# Substitutions in a minibinder against glycine cleavage system H protein

The target was a bacterial glycine cleavage system H protein, which carries reaction intermediates on a lipoyl group.

Target sequence: MSRDKSKLLYAETHEWVDVADEGGQKIATIGISGFAIEQLNDLVYMELPEVGKTIDAGEEFGEVESVKAVSPLYSPVGGEVIEVHAELPDNLDQLNDDPYDFGWIVKLKIDDESALEKLMDFAAYEKQCAESG

Starting sequence of the 80-residue minibinder: SESPEEEAARSLLERVIKIFNMYLDKGMPKEEIVEIAVEFVAERLAVKAGIYLNARDKEPLREFLYELAEVVMEERRRRQ

This is the structural model for those sequences.
Amino acid sequence: MSRDKSKLLYAETHEWVDVADEGGQKIATIGISGFAIEQLNDLVYMELPEVGKTIDAGEEFGEVESVKAVSPLYSPVGGEVIEVHAELPDNLDQLNDDPYDFGWIVKLKIDDESALEKLMDFAAYEKQCAESG
Amino acid sequence: SESPEEEAARSLLERVIKIFNMYLDKGMPKEEIVEIAVEFVAERLAVKAGIYLNARDKEPLREFLYELAEVVMEERRRRQ
């Protein structure tokens, strides 16, 4: 089933979060928005974290690079990395085409749900993007 | 075994080859792609290594990147 961008949570730094409950454990799937990808343009490189790493909310966990810019990836929530999209760095053109399904980057086992309270819904995120230009 | 410097150089080269393939797929002229690659490499050397290239220093880089572009284009022709 396709991920609906209008139901995701968003960080000010353009990461999206899809939270699922799997057997009493909250799992965050994280990517970057189509807006961020349009601003970066021609993507050439991505660095992923290692599975098993513990990441704090707001911590840099990777980076994405275009011909003209390098952008850190910041985690919207804290948790342990349980999965990375290992094929994504070799398929960055598909990330452009499908940032919300194919474009998932990491999955975390959430250890602190309170960070979710700081995130924007889609309407608030769209307003931020329109105001910053 | 590679040194950290050799690994960084190889990684940078792989990114340049990706730039060539991406822009060749879009039909950009070789000469334009090479200029983009010169500036990409120059910026990354400045940011990552503190190495700043002046216009004279860019000439050998441009020559190397033209040769690399020919290799990439020949390889693409063989795949066709």

The target's site comprised V44, Y45, E63, E65, S66, A69 and V70 in strands, and D42, L43, V67 and K68 in loops. The binder faced it with helix 1 (R15, K18, I19, M22, Y23, K26) and helix 2 (F40, R44). All structures and changes in binding were computed, not measured.

Each step modified the parent sequence, meaning the best design so far, and was compared with it. Substitutions always refer to the binder.

## Step 1: K26L

K26L on the target: a predicted impairment. K26 had formed a salt bridge with target D42, which leucine cannot do, and the variant could not be placed reliably. The charge pair probably mattered, and lysine stayed.

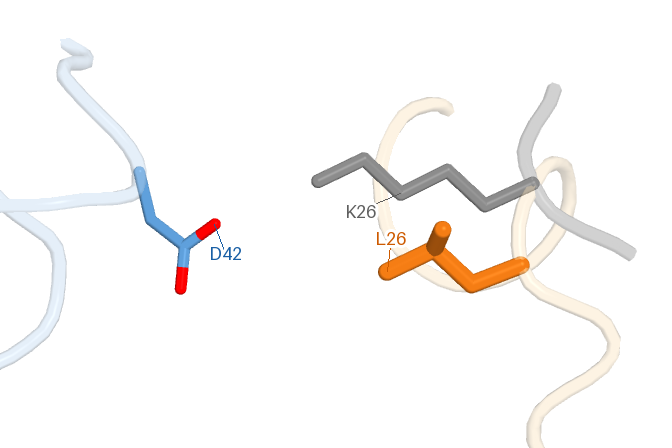
K26L beside target D42, with the old side chain gray, the new one orange and target residues blue. In every panel, a dashed line is a polar contact in that particular model; the description keeps to bonds found in a majority of the models.

## Step 2: R15A

The R15A change seemed to hurt predicted binding. R15 had rested against target Y45 and E65 and paired with the latter's charge. Alanine has neither the reach nor the charge, which may explain why no dependable pose emerged. It was discarded.

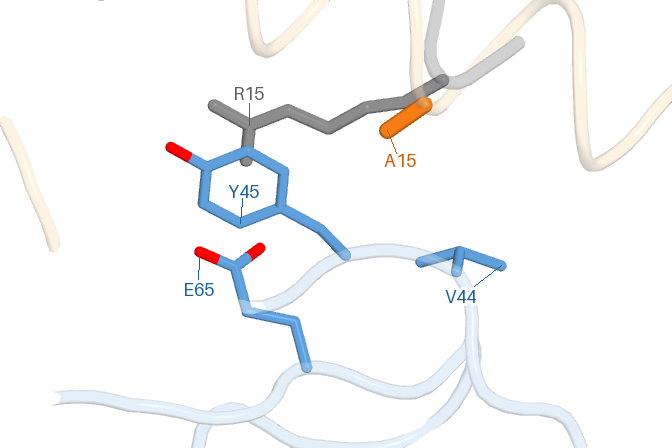
R15A with target V44, Y45 and E65.

## Step 3: Y23I

Judged against the parent sequence, the Y23I variant's modelled hold was looser. Y23 had hydrogen-bonded to target D42 while lying against both D42 and V67. Isoleucine is hydrophobic but has no hydroxyl for that bond. Its placement was uncertain, and tyrosine was kept.

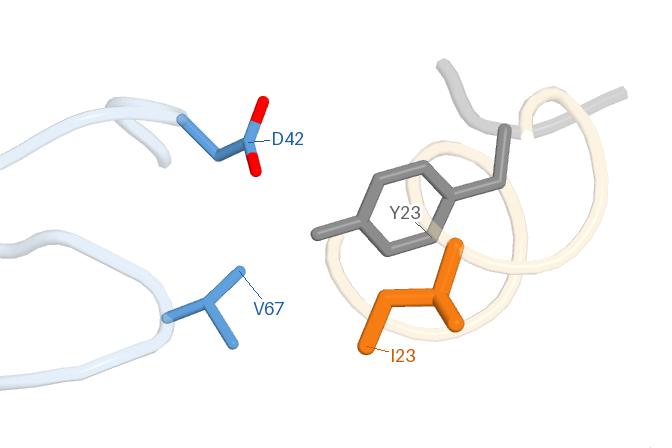
Y23I with target D42 and V67.

## Step 4: Y23W

For Y23W, the prediction was an impairment, again without a trustworthy pose. Tryptophan is aromatic and can donate a hydrogen bond, but its larger ring and differently placed donor may not fit between target D42 and V67. The parent sequence stood.

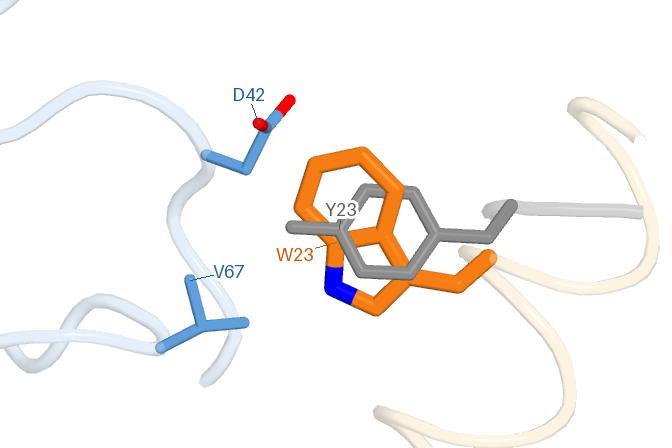
Y23W with target D42 and V67.

## Step 5: R44A

The R44A change appeared to weaken modelled binding. Binder R44 had contacted target E65, formed a salt bridge with it and hydrogen-bonded to the backbone of S66. Alanine's methyl group can make neither polar interaction, and the complex became uncertain. The substitution was dropped.

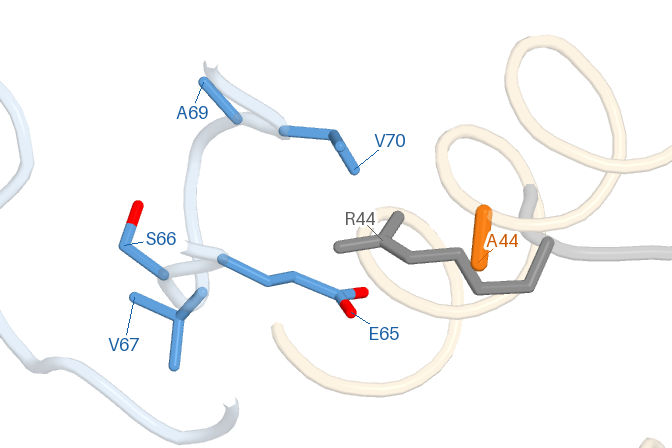
R44A with target E65, S66, V67, A69 and V70.

## Step 6: K18V

The K18V variant was predicted to hold the target more firmly than its parent. Both lysine and valine touched target V44, so no new partner explained the gain. A nonpolar side chain plausibly suits that hydrophobic neighbor better than a flexible, charged one. K18V entered the parent sequence.

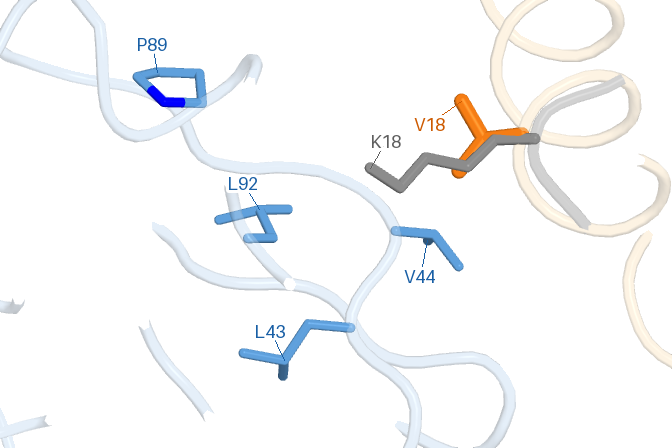
K18V with target L43, V44, P89 and L92.

## Step 7: I19T

I19T on the target: a probable impairment, by the calculation. I19 had bridged target V44 and V67. Threonine is smaller and would bring a hydroxyl to these two nonpolar groups, a likely poor match. No reliable pose was found, and isoleucine remained.

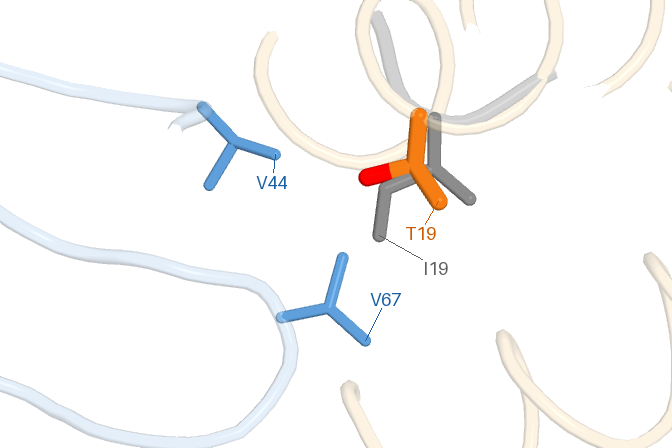
I19T with target V44 and V67.

## Step 8: I36G

The I36G change was predicted to hurt. I36, on helix 2, had only grazed target V67, so lost contact hardly explained the result or the uncertain pose. Glycine may instead have destabilized the helix or the binder's own packing. It was not adopted.

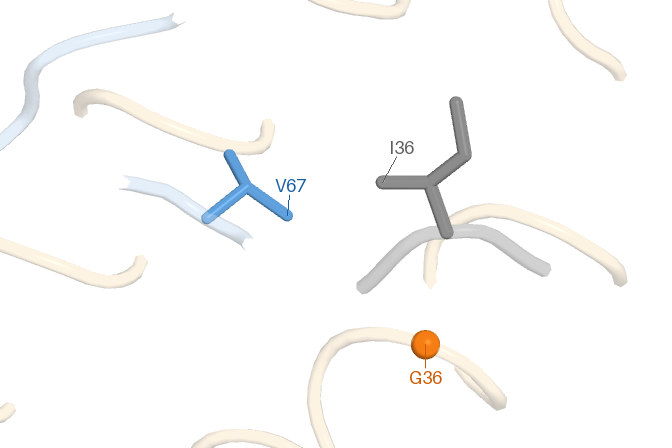
I36G with target V67.

## Step 9: Y23T

Against the parent sequence, the Y23T variant's computed hold was far looser, and its position on the target was unresolved. Threonine has a hydroxyl, but is probably too short to reproduce tyrosine's bond to target D42 and its contact with V67. Tyrosine stayed.

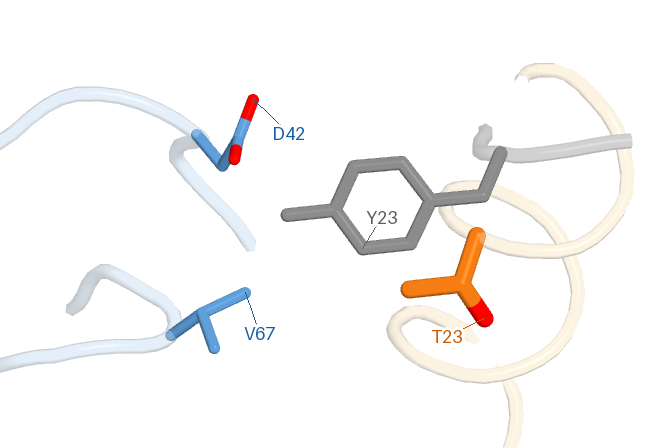
Y23T with target D42 and V67.

## Step 10: F40Y

F40Y came out as a probable wash in the predictions. In this parent, F40 lay against target V44 and V67. Tyrosine kept V67, lost V44, and gained contact and a hydrogen bond with E65. The gains and loss may have cancelled, so phenylalanine was retained.

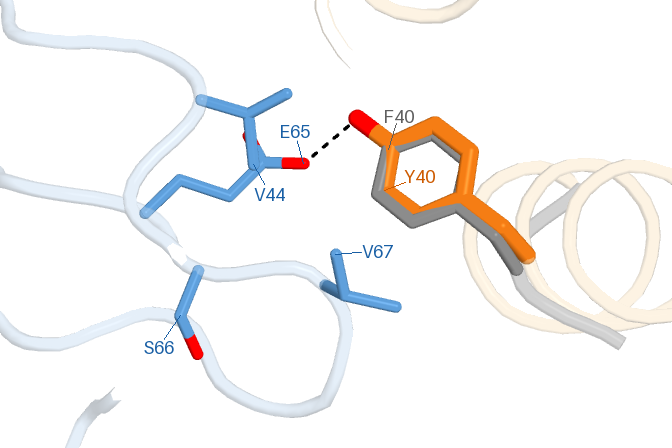
F40Y with target V44, E65, S66 and V67.

## Step 11: R44H

The R44H change seemed to help predicted binding greatly. Arginine had touched target E65 and V70, with a salt bridge to E65 and a hydrogen bond to the S66 backbone. Histidine only rested against E65 and hydrogen-bonded to it. Elsewhere, binder R15 gained contact with target V44, and binder V47 with target V70.

The shorter side chain may have let the helices settle better while preserving a polar link to E65, which alanine could not offer. R44H joined K18V in the parent sequence.

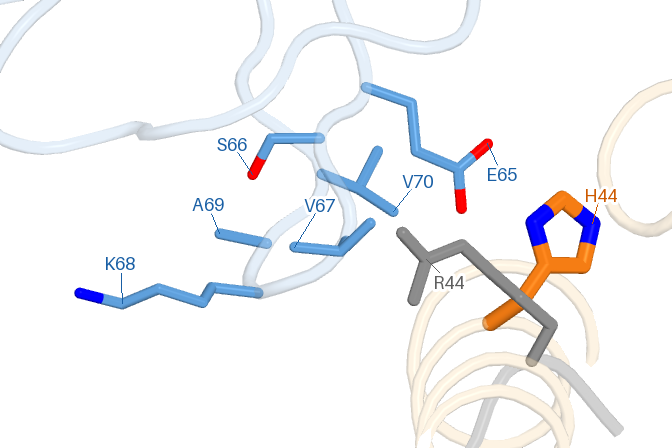
R44H with target E65, S66, V67, K68, A69 and V70.

## Step 12: V18F/K26R

Compared with its parent, the V18F/K26R variant had a firmer predicted hold. The partners were unchanged: F18 lay against target V44, and R26 kept the salt bridge to target D42. Phenylalanine offers more nonpolar surface and arginine a broader charged group, but neither was tested alone, so the credit could not be divided. Both were carried forward.

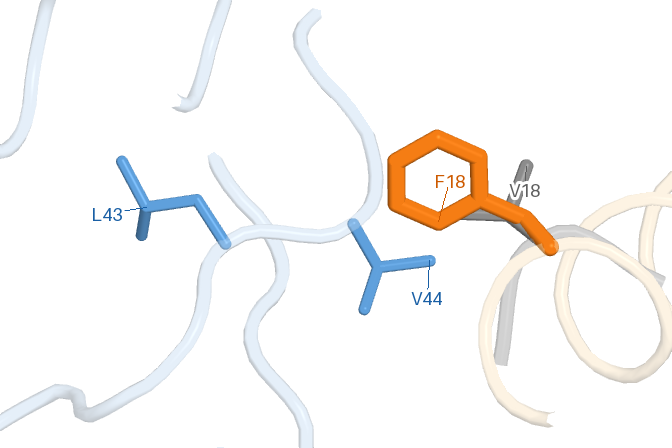
V18F with target L43 and V44.

## Step 13: R15K/K48N

R15K/K48N on the target: a large predicted impairment, with no dependable pose. R15 had touched target V44 and Y45 and formed a salt bridge with E65, while K48 on helix 2 paired with target E63. Lysine keeps the charge at 15 but lacks arginine's flat guanidinium group, and asparagine removes the charge at 48. Either or both could have been responsible, and neither was kept.

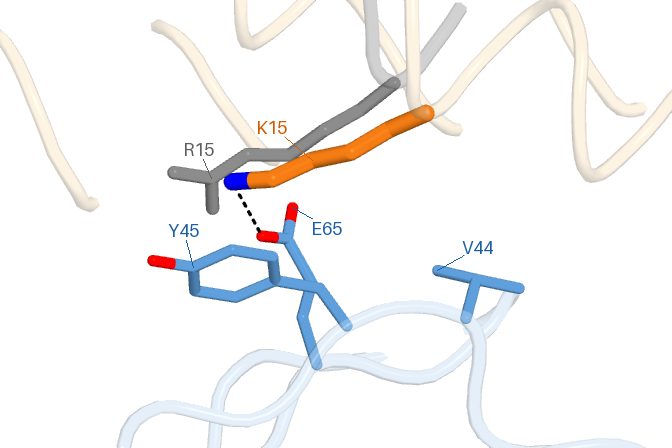
R15K with target V44, Y45 and E65.

## Step 14: I19M

The I19M change appeared to hurt in the model. Methionine touched target V44 and V67 just as isoleucine had, while binder F40 gained contact with V44 and binder R15 lost it. These shifts did not clearly explain the decline. Together with I19T, it suggested that both isoleucine's shape and its nonpolar character mattered, and I19 remained.

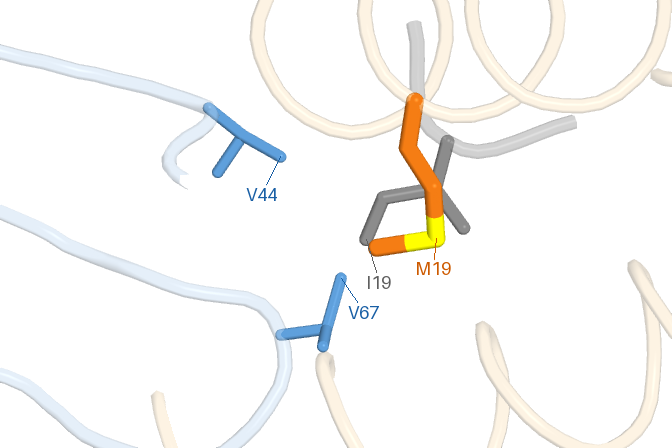
I19M with target V44 and V67.

## Step 15: Y23V

Judged against the parent sequence, the Y23V variant was expected to hold far more loosely, and it could not be positioned with confidence. Valine lacks both the hydroxyl that bonded to target D42 and the ring that spanned D42 and V67. As with the other replacements here, losing that combination was the likely cause. Tyrosine was kept.

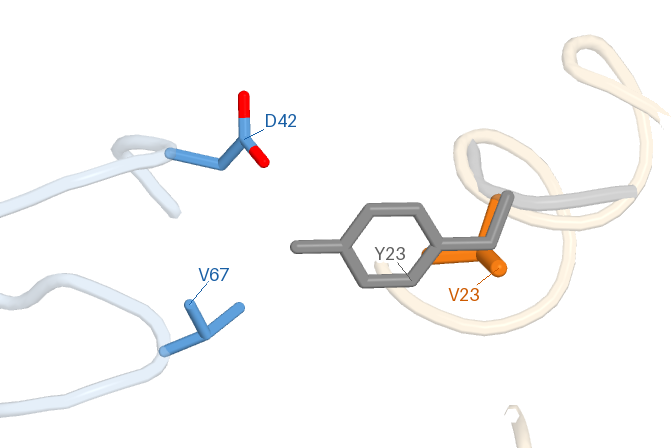
Y23V with target D42 and V67, the variant laid onto the earlier design's pose.

## Step 16: M22R

For M22R, the prediction was a large impairment. M22 had simply rested against target D42. Arginine kept that contact and added salt bridges to target D42 and D93 and a hydrogen bond to the L43 backbone, so the contacts did not explain the outcome. Burying a charge next to binder R26, which already paired with D42, may have cost more than the new bonds repaid. Methionine stayed.

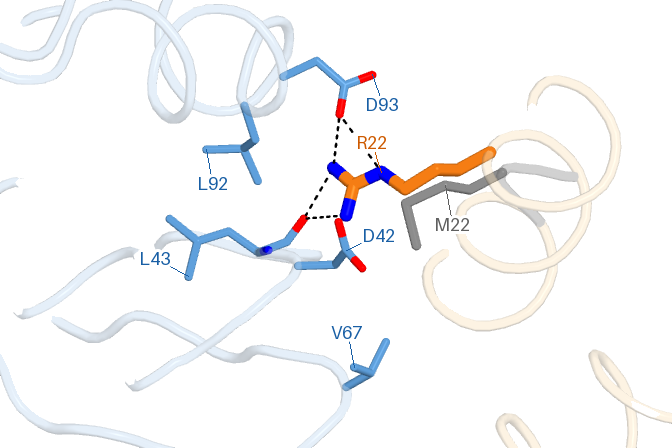
M22R with target D42, L43, V67, L92 and D93.

## The resulting design

The best design was the one from step 12, differing from the start by K18F/K26R/R44H. It was predicted to bind far better than the starting design, and its interface was modelled with confidence.

Final sequence: SESPEEEAARSLLERVIFIFNMYLDRGMPKEEIVEIAVEFVAEHLAVKAGIYLNARDKEPLREFLYELAEVVMEERRRRQ

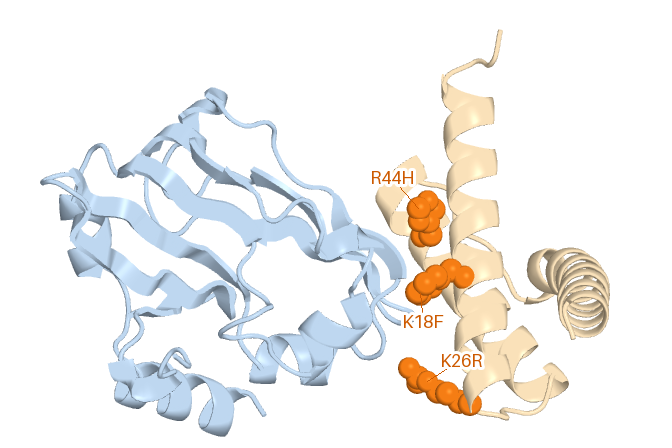
The whole final complex, with the target pale blue, the binder pale orange and side chains that differ from the start as orange spheres.

## What this target wants from a binder

The predictions favored nonpolar cover for the target's valines: binder F18 on V44, I19 across V44 and V67, I36 and F40 on V67, and V47 on V70. Isoleucine was preferred to threonine or methionine at 19, while position 40 tolerated tyrosine.

Around these, they favored well-fitted partners for the target's acidic residues. Target D42 was served by Y23, a positive charge at 26 and the uncharged M22. Target E65 was served by R15 and H44, with histidine at 44 giving the largest predicted gain. Binder K48 paired with target E63, although its contribution was never isolated.

The predictions argued against replacing Y23, shortening 15 or 44 to alanine, putting leucine at 26 or glycine at 36, and combining R15K with K48N. They also warned against judging by bonds alone: arginine at 22 added polar interactions and fared far worse, whereas histidine at 44 gave some up and fared far better.